Single changes to a helical minibinder against a SWIM-type domain-containing protein

An arginine of the target stood out in the binding site, offering its charge to a binder glutamate, its flank to a phenylalanine and its backbone to a tyrosine. The target was a SWIM-type domain-containing protein from Candidatus Nitrosocosmicus sp. SS, possibly one domain of the full protein, and the binder was a 63-residue design with two helices. Every structure and binding outcome described here was computed, and none came from experiment.

Target sequence: MAIFESVYQKIKLAAEQKGKTLQDYVNETLLMNVERDEFLKIFAPNLSLEYVANNTIFLHDEKQNKTITIKLRYHEDSSCDDGFEIFCEQDESIECLHVRFTMALPELIKLNLKRSKQRLEGWKNYTEMNTRPSGQI

Starting binder sequence: MSELEKIVERILASMRRQIDRFIEEAKANGMSEEQIKKLANFYDRIHEENAPYLHLLLIELEQ

Co-folded model of the target and the binder:
Amino acid sequence: MAIFESVYQKIKLAAEQKGKTLQDYVNETLLMNVERDEFLKIFAPNLSLEYVANNTIFLHDEKQNKTITIKLRYHEDSSCDDGFEIFCEQDESIECLHVRFTMALPELIKLNLKRSKQRLEGWKNYTEMNTRPSGQI
Amino acid sequence: MSELEKIVERILASMRRQIDRFIEEAKANGMSEEQIKKLANFYDRIHEENAPYLHLLLIELEQ
Repeated sequence: MAIFESVYQKIKLAAEQKGKTLQDYVNETLLMNVERDEFLKIFAPNLSLEYVANNTIFLHDEKQNKTITIKLRYHEDSSCDDGFEIFCEQDESIECLHVRFTMALPELIKLNLKRSKQRLEGWKNYTEMNTRPSGQI
Repeated sequence: MSELEKIVERILASMRRQIDRFIEEAKANGMSEEQIKKLANFYDRIHEENAPYLHLLLIELEQ
């Protein structure tokens, strides 16, 4: 198995930002991935990630033999500045097992950042581009 | 502080609050102290890795 140069440079930068050697960062990252998967197999053995699209995470629930839809919702309350919450459409809940499983996924962090950036850039660009399709990428 | 860095801070803060709510709910629902400690440690480790992962994603998105 080979590591592409672009991946190598990204990993090297991340290690430098944490003040770690490249070797230490790689080992810790691989260990964390293994430990996350082992923990989730115990905590939520019937759940797995199917895919991510737009603002939605799709899980497979083996116990129900169906796809579970997890949405990122904008949540306002007096205790939060500009918080996102994740919401399970099937359970109509922000606290169910499907939500808890999703909170452990690195794909959630990536989606959350992408969506937050799109919201910010969408306001900046609407008056200039106003012909963009409503489906944001 | 850039707008993207502010977004990262908001995401991390929001995720921390959601994790804290999960732990408080687990306590309220009578989960054992041993299980709560394992759950809290697990999410704390994930949260510690989220910040450098978000910085990596910022660099990628700025390209």

The arginine, R100, lay in a largely helical site beside the target's hydrophobic M103, A104 and I109, with a short strand at F84 to I86 nearby. Each mutant carried one change to the binder and was compared with the parent sequence, meaning the best design up to that point.

The first mutant was E25I, in helix 1. The glutamate formed a salt bridge with target R100 but also lay against the like-charged target E95. Predicted binding held steady, and the parent was kept. Isoleucine still touched E95 but gave up the salt bridge, and binder Y43 lost contact with target A104. Relief from repulsion may have offset the lost attraction.

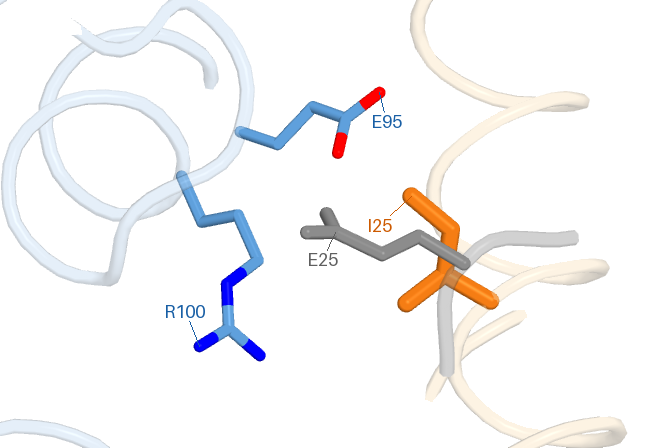
E25I with target E95 and R100, showing the old side chain in gray, the new one in orange and target residues in blue. These views use one predicted model apiece and draw its polar contacts as dashes; the text goes by what most predictions agree on, which may be fewer bonds.

Y43H, in helix 2, replaced a tyrosine that hydrogen-bonded to the backbone of target R100 and rested against M103 and A104. The mutant was placed below the parent in predicted binding. Its position on the target was uncertain, but the shorter, more polar histidine probably could neither reach the same backbone group nor cover the hydrophobic surface as well.

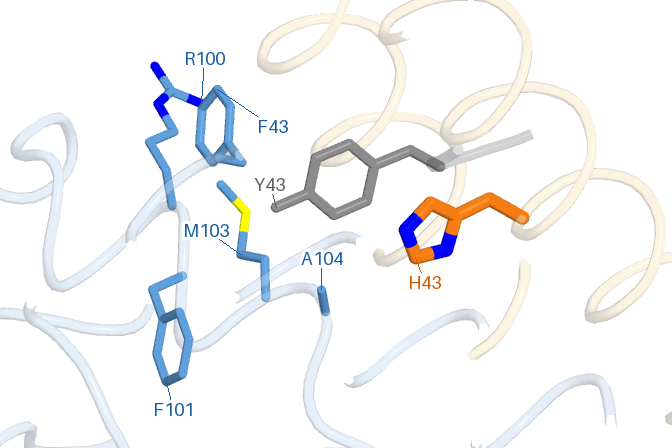
Y43H with target R100, M103 and A104.

N50Y altered a helix 2 asparagine that leaned on target I109. In terms of predicted binding, this was a step backward. No reliable arrangement of the complex emerged. A plausible explanation was that the space beside I109 could not accommodate an aromatic ring.

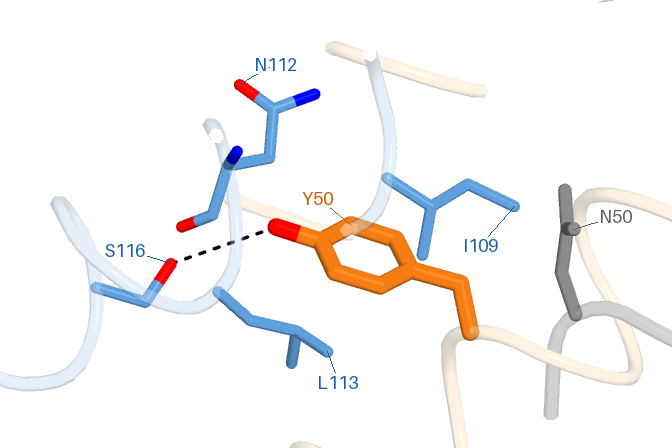
N50Y with target I109, N112 and L113.

I7K changed a helix 1 isoleucine that sat against target S116 and L120. The change was computed to be unfavorable for binding, and the lysine could not be placed with confidence. It would have brought a positive charge to a greasy contact close to target K117, which may account for the loss.

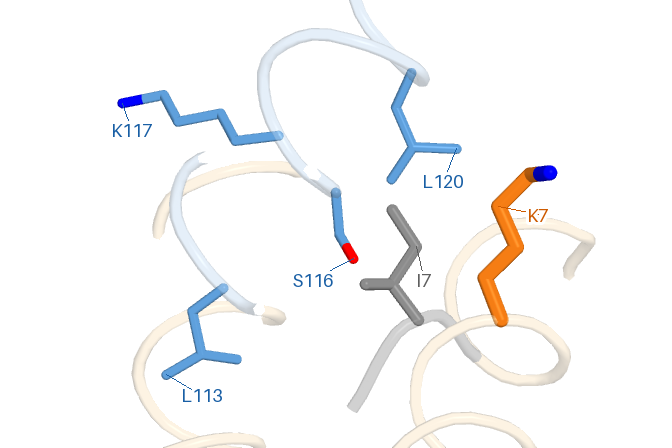
I7K with target S116, K117 and L120.

E48I, in helix 2, removed a glutamate that only grazed target K18. The predicted strength of binding shrank. The modelled complex was unreliable, and so faint an original contact did little to explain the result, although loss of a general attraction to the lysine was possible.

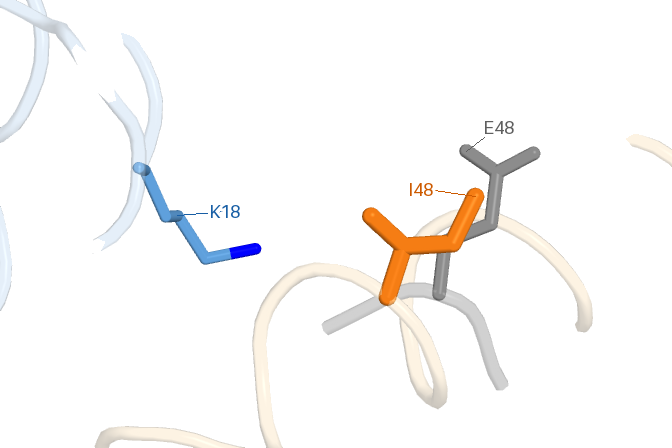
E48I with target K18.

R21N replaced a helix 1 arginine that had no consistent contact with the target in this parent. The change left the predicted stability of the complex about the same and was not adopted. The mutant's placement was uncertain, but the outcome was consistent with a side chain that contributed little at this stage.

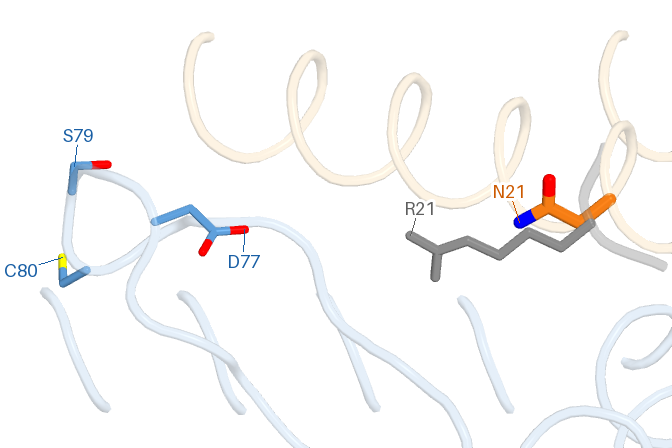
R21N with target D77, S79 and C80.

R45W was tried next, in helix 2, where the arginine lay along target M32 and formed a salt bridge with E35. Predicted binding dropped, and the model did not settle on a trustworthy complex. Tryptophan could not have supplied the charge pairing, and its bulk may also have been hard to fit.

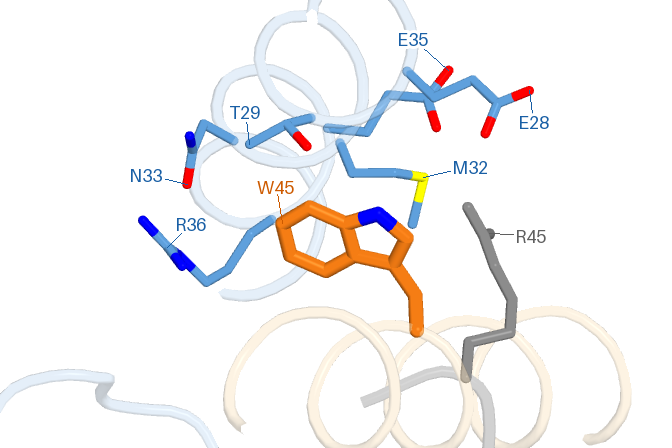
R45W with target M32, E35 and R36.

R45I put a smaller hydrophobic residue in place of the same arginine, the partner of target M32 and E35. This mutant also fell below the parent in predicted binding, again without a dependable structure. Since both large and compact uncharged replacements lost ground, the missing salt bridge was a likelier common cause than size.

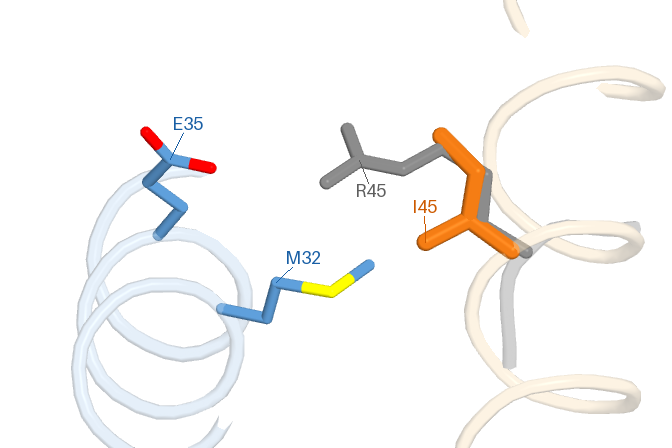
R45I with target M32 and E35.

I7V returned to the isoleucine that touched target S116 and L120. For predicted binding it was neither a gain nor a loss, and the parent was retained. The new contacts could not be established. Taken with I7K, the result suggested that this position tolerated a slightly smaller side chain if it remained hydrophobic.

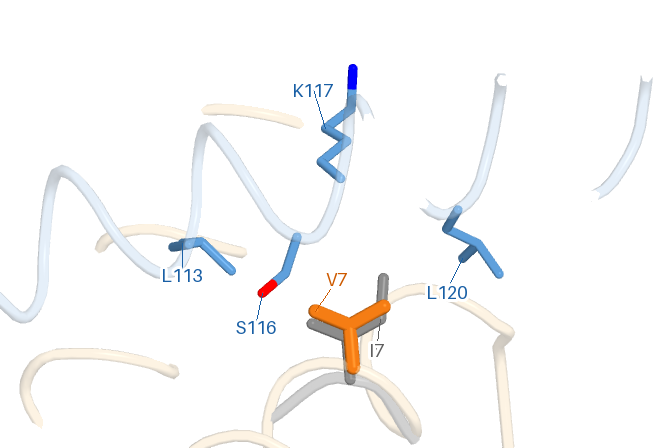
I7V with target S116 and L120.

A26S changed a helix 1 alanine that made no lasting contact with the target. It was predicted to be favorable for binding, and the mutant became the parent sequence. The serine hydrogen-bonded to target R100. A backbone hydrogen bond also appeared between binder F22 and R100, and binder R17 met target D82, while binder Y43 lost contact with target A104. The small hydroxyl group probably helped by giving the arginine another polar partner without crowding it.

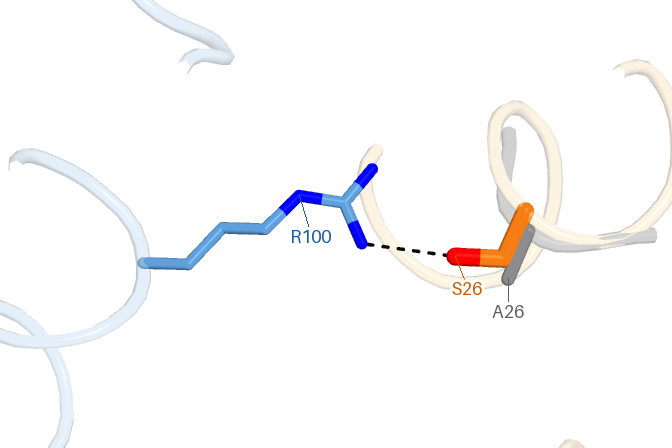
A26S with target R100.

F42I, in helix 2, replaced a phenylalanine nestled among target R36, F39, L40 and A104. Predicted binding strength shrank sharply, and no credible bound arrangement was obtained. Isoleucine is hydrophobic too, so the loss pointed to shape: a broad, flat ring probably spanned this patch in a way that a short, branched side chain could not.

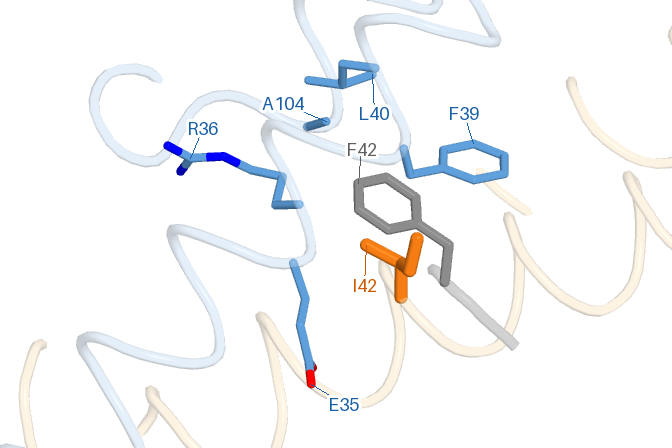
F42I with target R36, F39, L40 and A104.

F22A removed the helix 1 ring that covered target V99, R100 and M103, at the residue that also shared a backbone hydrogen bond with R100. The change was predicted to destabilize the complex severely. The mutant could not be positioned reliably, but a methyl group would presumably have left most of that surface uncovered.

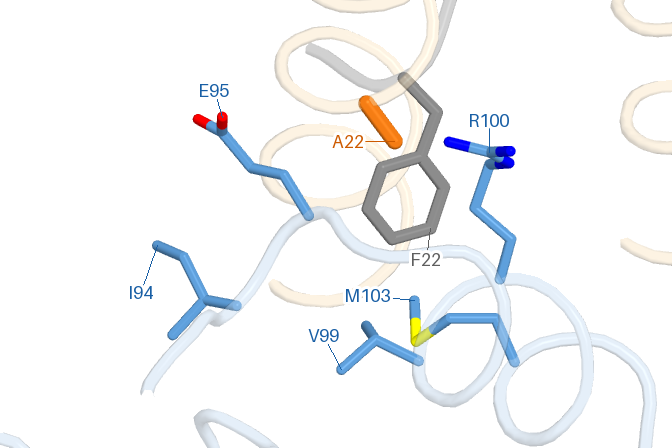
F22A with target V99, R100 and M103.

L61K was tried near the end of helix 2, where the leucine touched target L113 in this parent. Modelled binding held steady, and the change was not kept. The lysine only brushed target K117, and contacts of binder M15 with target F84 and binder R17 with target D82 disappeared. This peripheral position apparently contributed little.

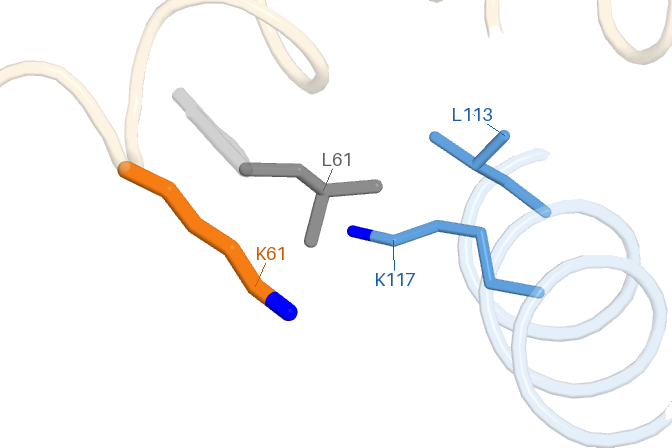
L61K with target L113 and K117.

Y53W enlarged a helix 2 tyrosine that rested on target P106 and I109. The prediction put the mutant far below the parent, with no well-defined placement on the target. The wider indole may have been too large for the space, so aromatic character alone did not seem to suffice.

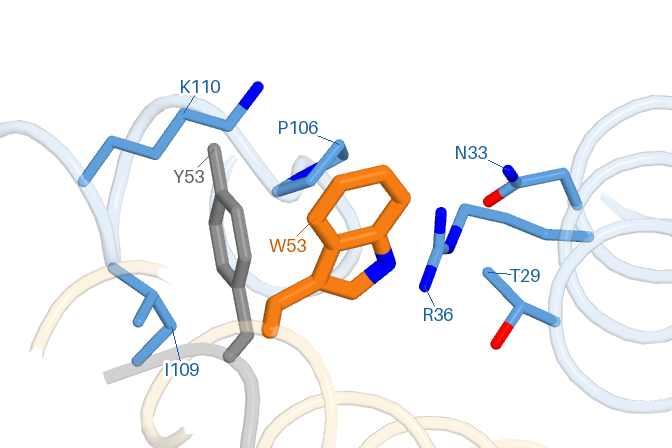
Y53W with target P106, I109 and K110.

E3D shortened a glutamate near the start of helix 1 that touched target L120. In terms of predicted binding it was a large improvement, and this mutant became the parent sequence. The aspartate kept the L120 contact and added a salt bridge with target K124. Farther along, binder Q18 gained contact with target I86 and hydrogen bonds to the backbones of I86 and I94, while binder S14 and M15 lost packing against target F84, and binder R17 left target D82. The shorter side chain probably presented its charge better to K124, though the distant shifts may also have mattered.

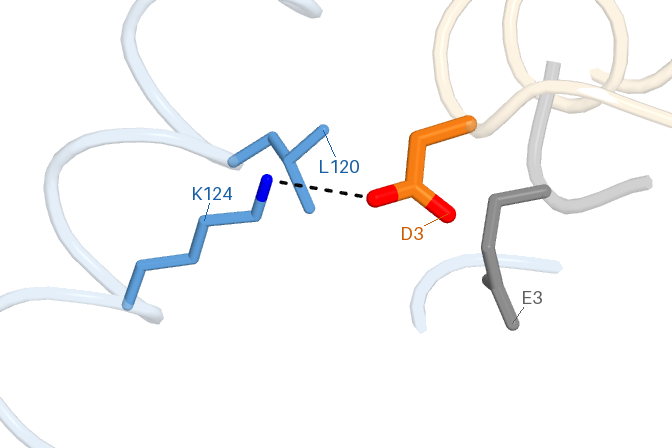
E3D with target L120 and K124.

M15F replaced a helix 1 methionine that fitted among target M103, L108 and I109. It was computed to be strongly unfavorable for binding. The phenylalanine touched M103 and I109 but not L108. Binder Q18 lost its contacts with target E85 and I86 and bonded to the backbone of F84 instead, and binder S14 regained packing against F84. A rigid ring probably could not follow the recess as the flexible methionine did, and may have displaced the helix.

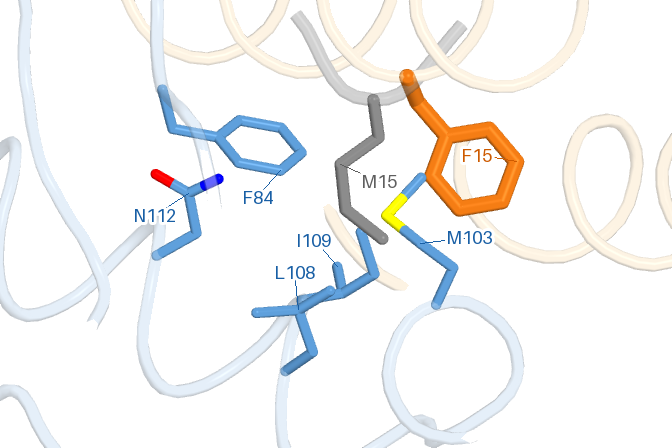
M15F with target M103, L108 and I109.

N50A trimmed the helix 2 asparagine that leaned on target I109. Predicted binding grew stronger, and the change was carried forward. The alanine made only glancing contact with I109, but binder S14, M15 and Q18 all regained interactions with target F84. Q18 lost its packing against target I86 and its bond to I94, and a backbone hydrogen bond between binder L61 and target K117 disappeared. Together with N50Y, this suggested a tight spot suited to a small side chain. Alanine also favors helices and avoids placing a polar amide against a hydrophobic surface.

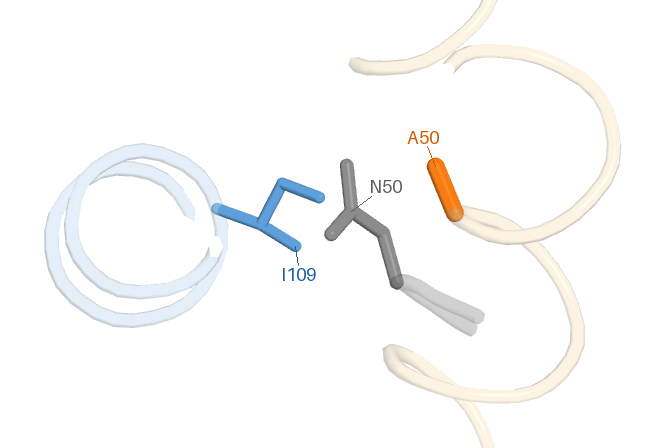
N50A with target I109.

R21I revisited the helix 1 arginine, which in the current parent lay against target I94 and E95 and formed a salt bridge with E95. The change destabilized the predicted complex and was discarded. Isoleucine scarcely reached E95. Binder F22 gained contact with target E95, and binder Q18 switched a hydrogen bond from the backbone of target F84 to that of I94. Loss of the salt bridge was the likely cause. The neutral R21N result came from a parent lacking that bridge, although the two replacements also differed in chemistry.

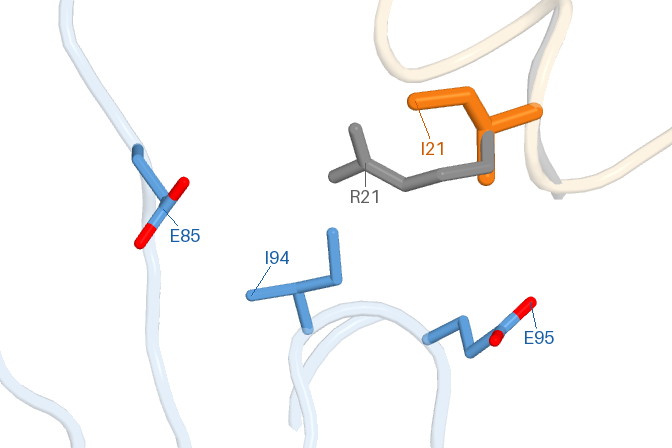
R21I with target E85, I94 and E95.

The best design overall was E3D+A26S+N50A. It was predicted to bind far better than the starting design, and its interface was modelled with confidence.

Final binder sequence: MSDLEKIVERILASMRRQIDRFIEESKANGMSEEQIKKLANFYDRIHEEAAPYLHLLLIELEQ

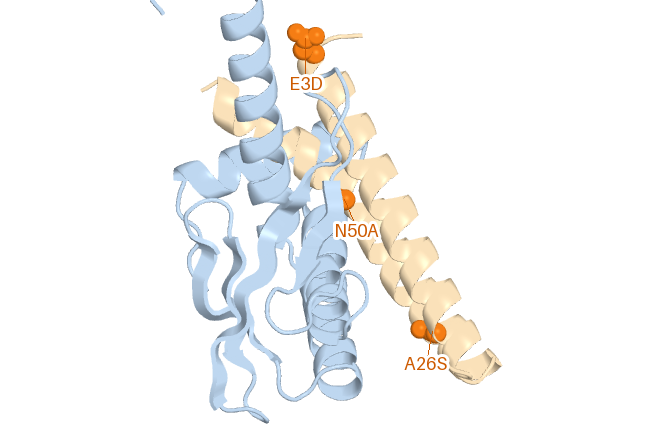
The final complex, with the target in pale blue, the binder in pale orange and the side chains that differ from the start as orange spheres.

The predictions favored a closely fitted hydrophobic center. On the binder, this meant phenylalanine at 22 over target V99, R100 and M103, phenylalanine at 42 among target R36, F39, L40 and A104, and flexible methionine at 15 against target M103 and I109. Tyrosine was preferred at 43, reaching the target R100 backbone, and at 53, over target P106 and I109. Binder position 50 did best with a small alanine, and position 7 accepted isoleucine or valine.

Around that center, the predictions favored polar partners for the target's charges: binder D3 for K124, S26 for R100, R45 for E35 and, in the final design, R21 for E95. Glutamate was also preferred to isoleucine at binder position 48, for less clear reasons, whereas positions 25 and 61 each tolerated the one replacement tried. The changes to avoid, by these calculations, were smaller side chains at 22, 42 and 43, bulkier ones at 15, 50 and 53, a positive charge at 7, and hydrophobic replacements for the salt-bridging arginines.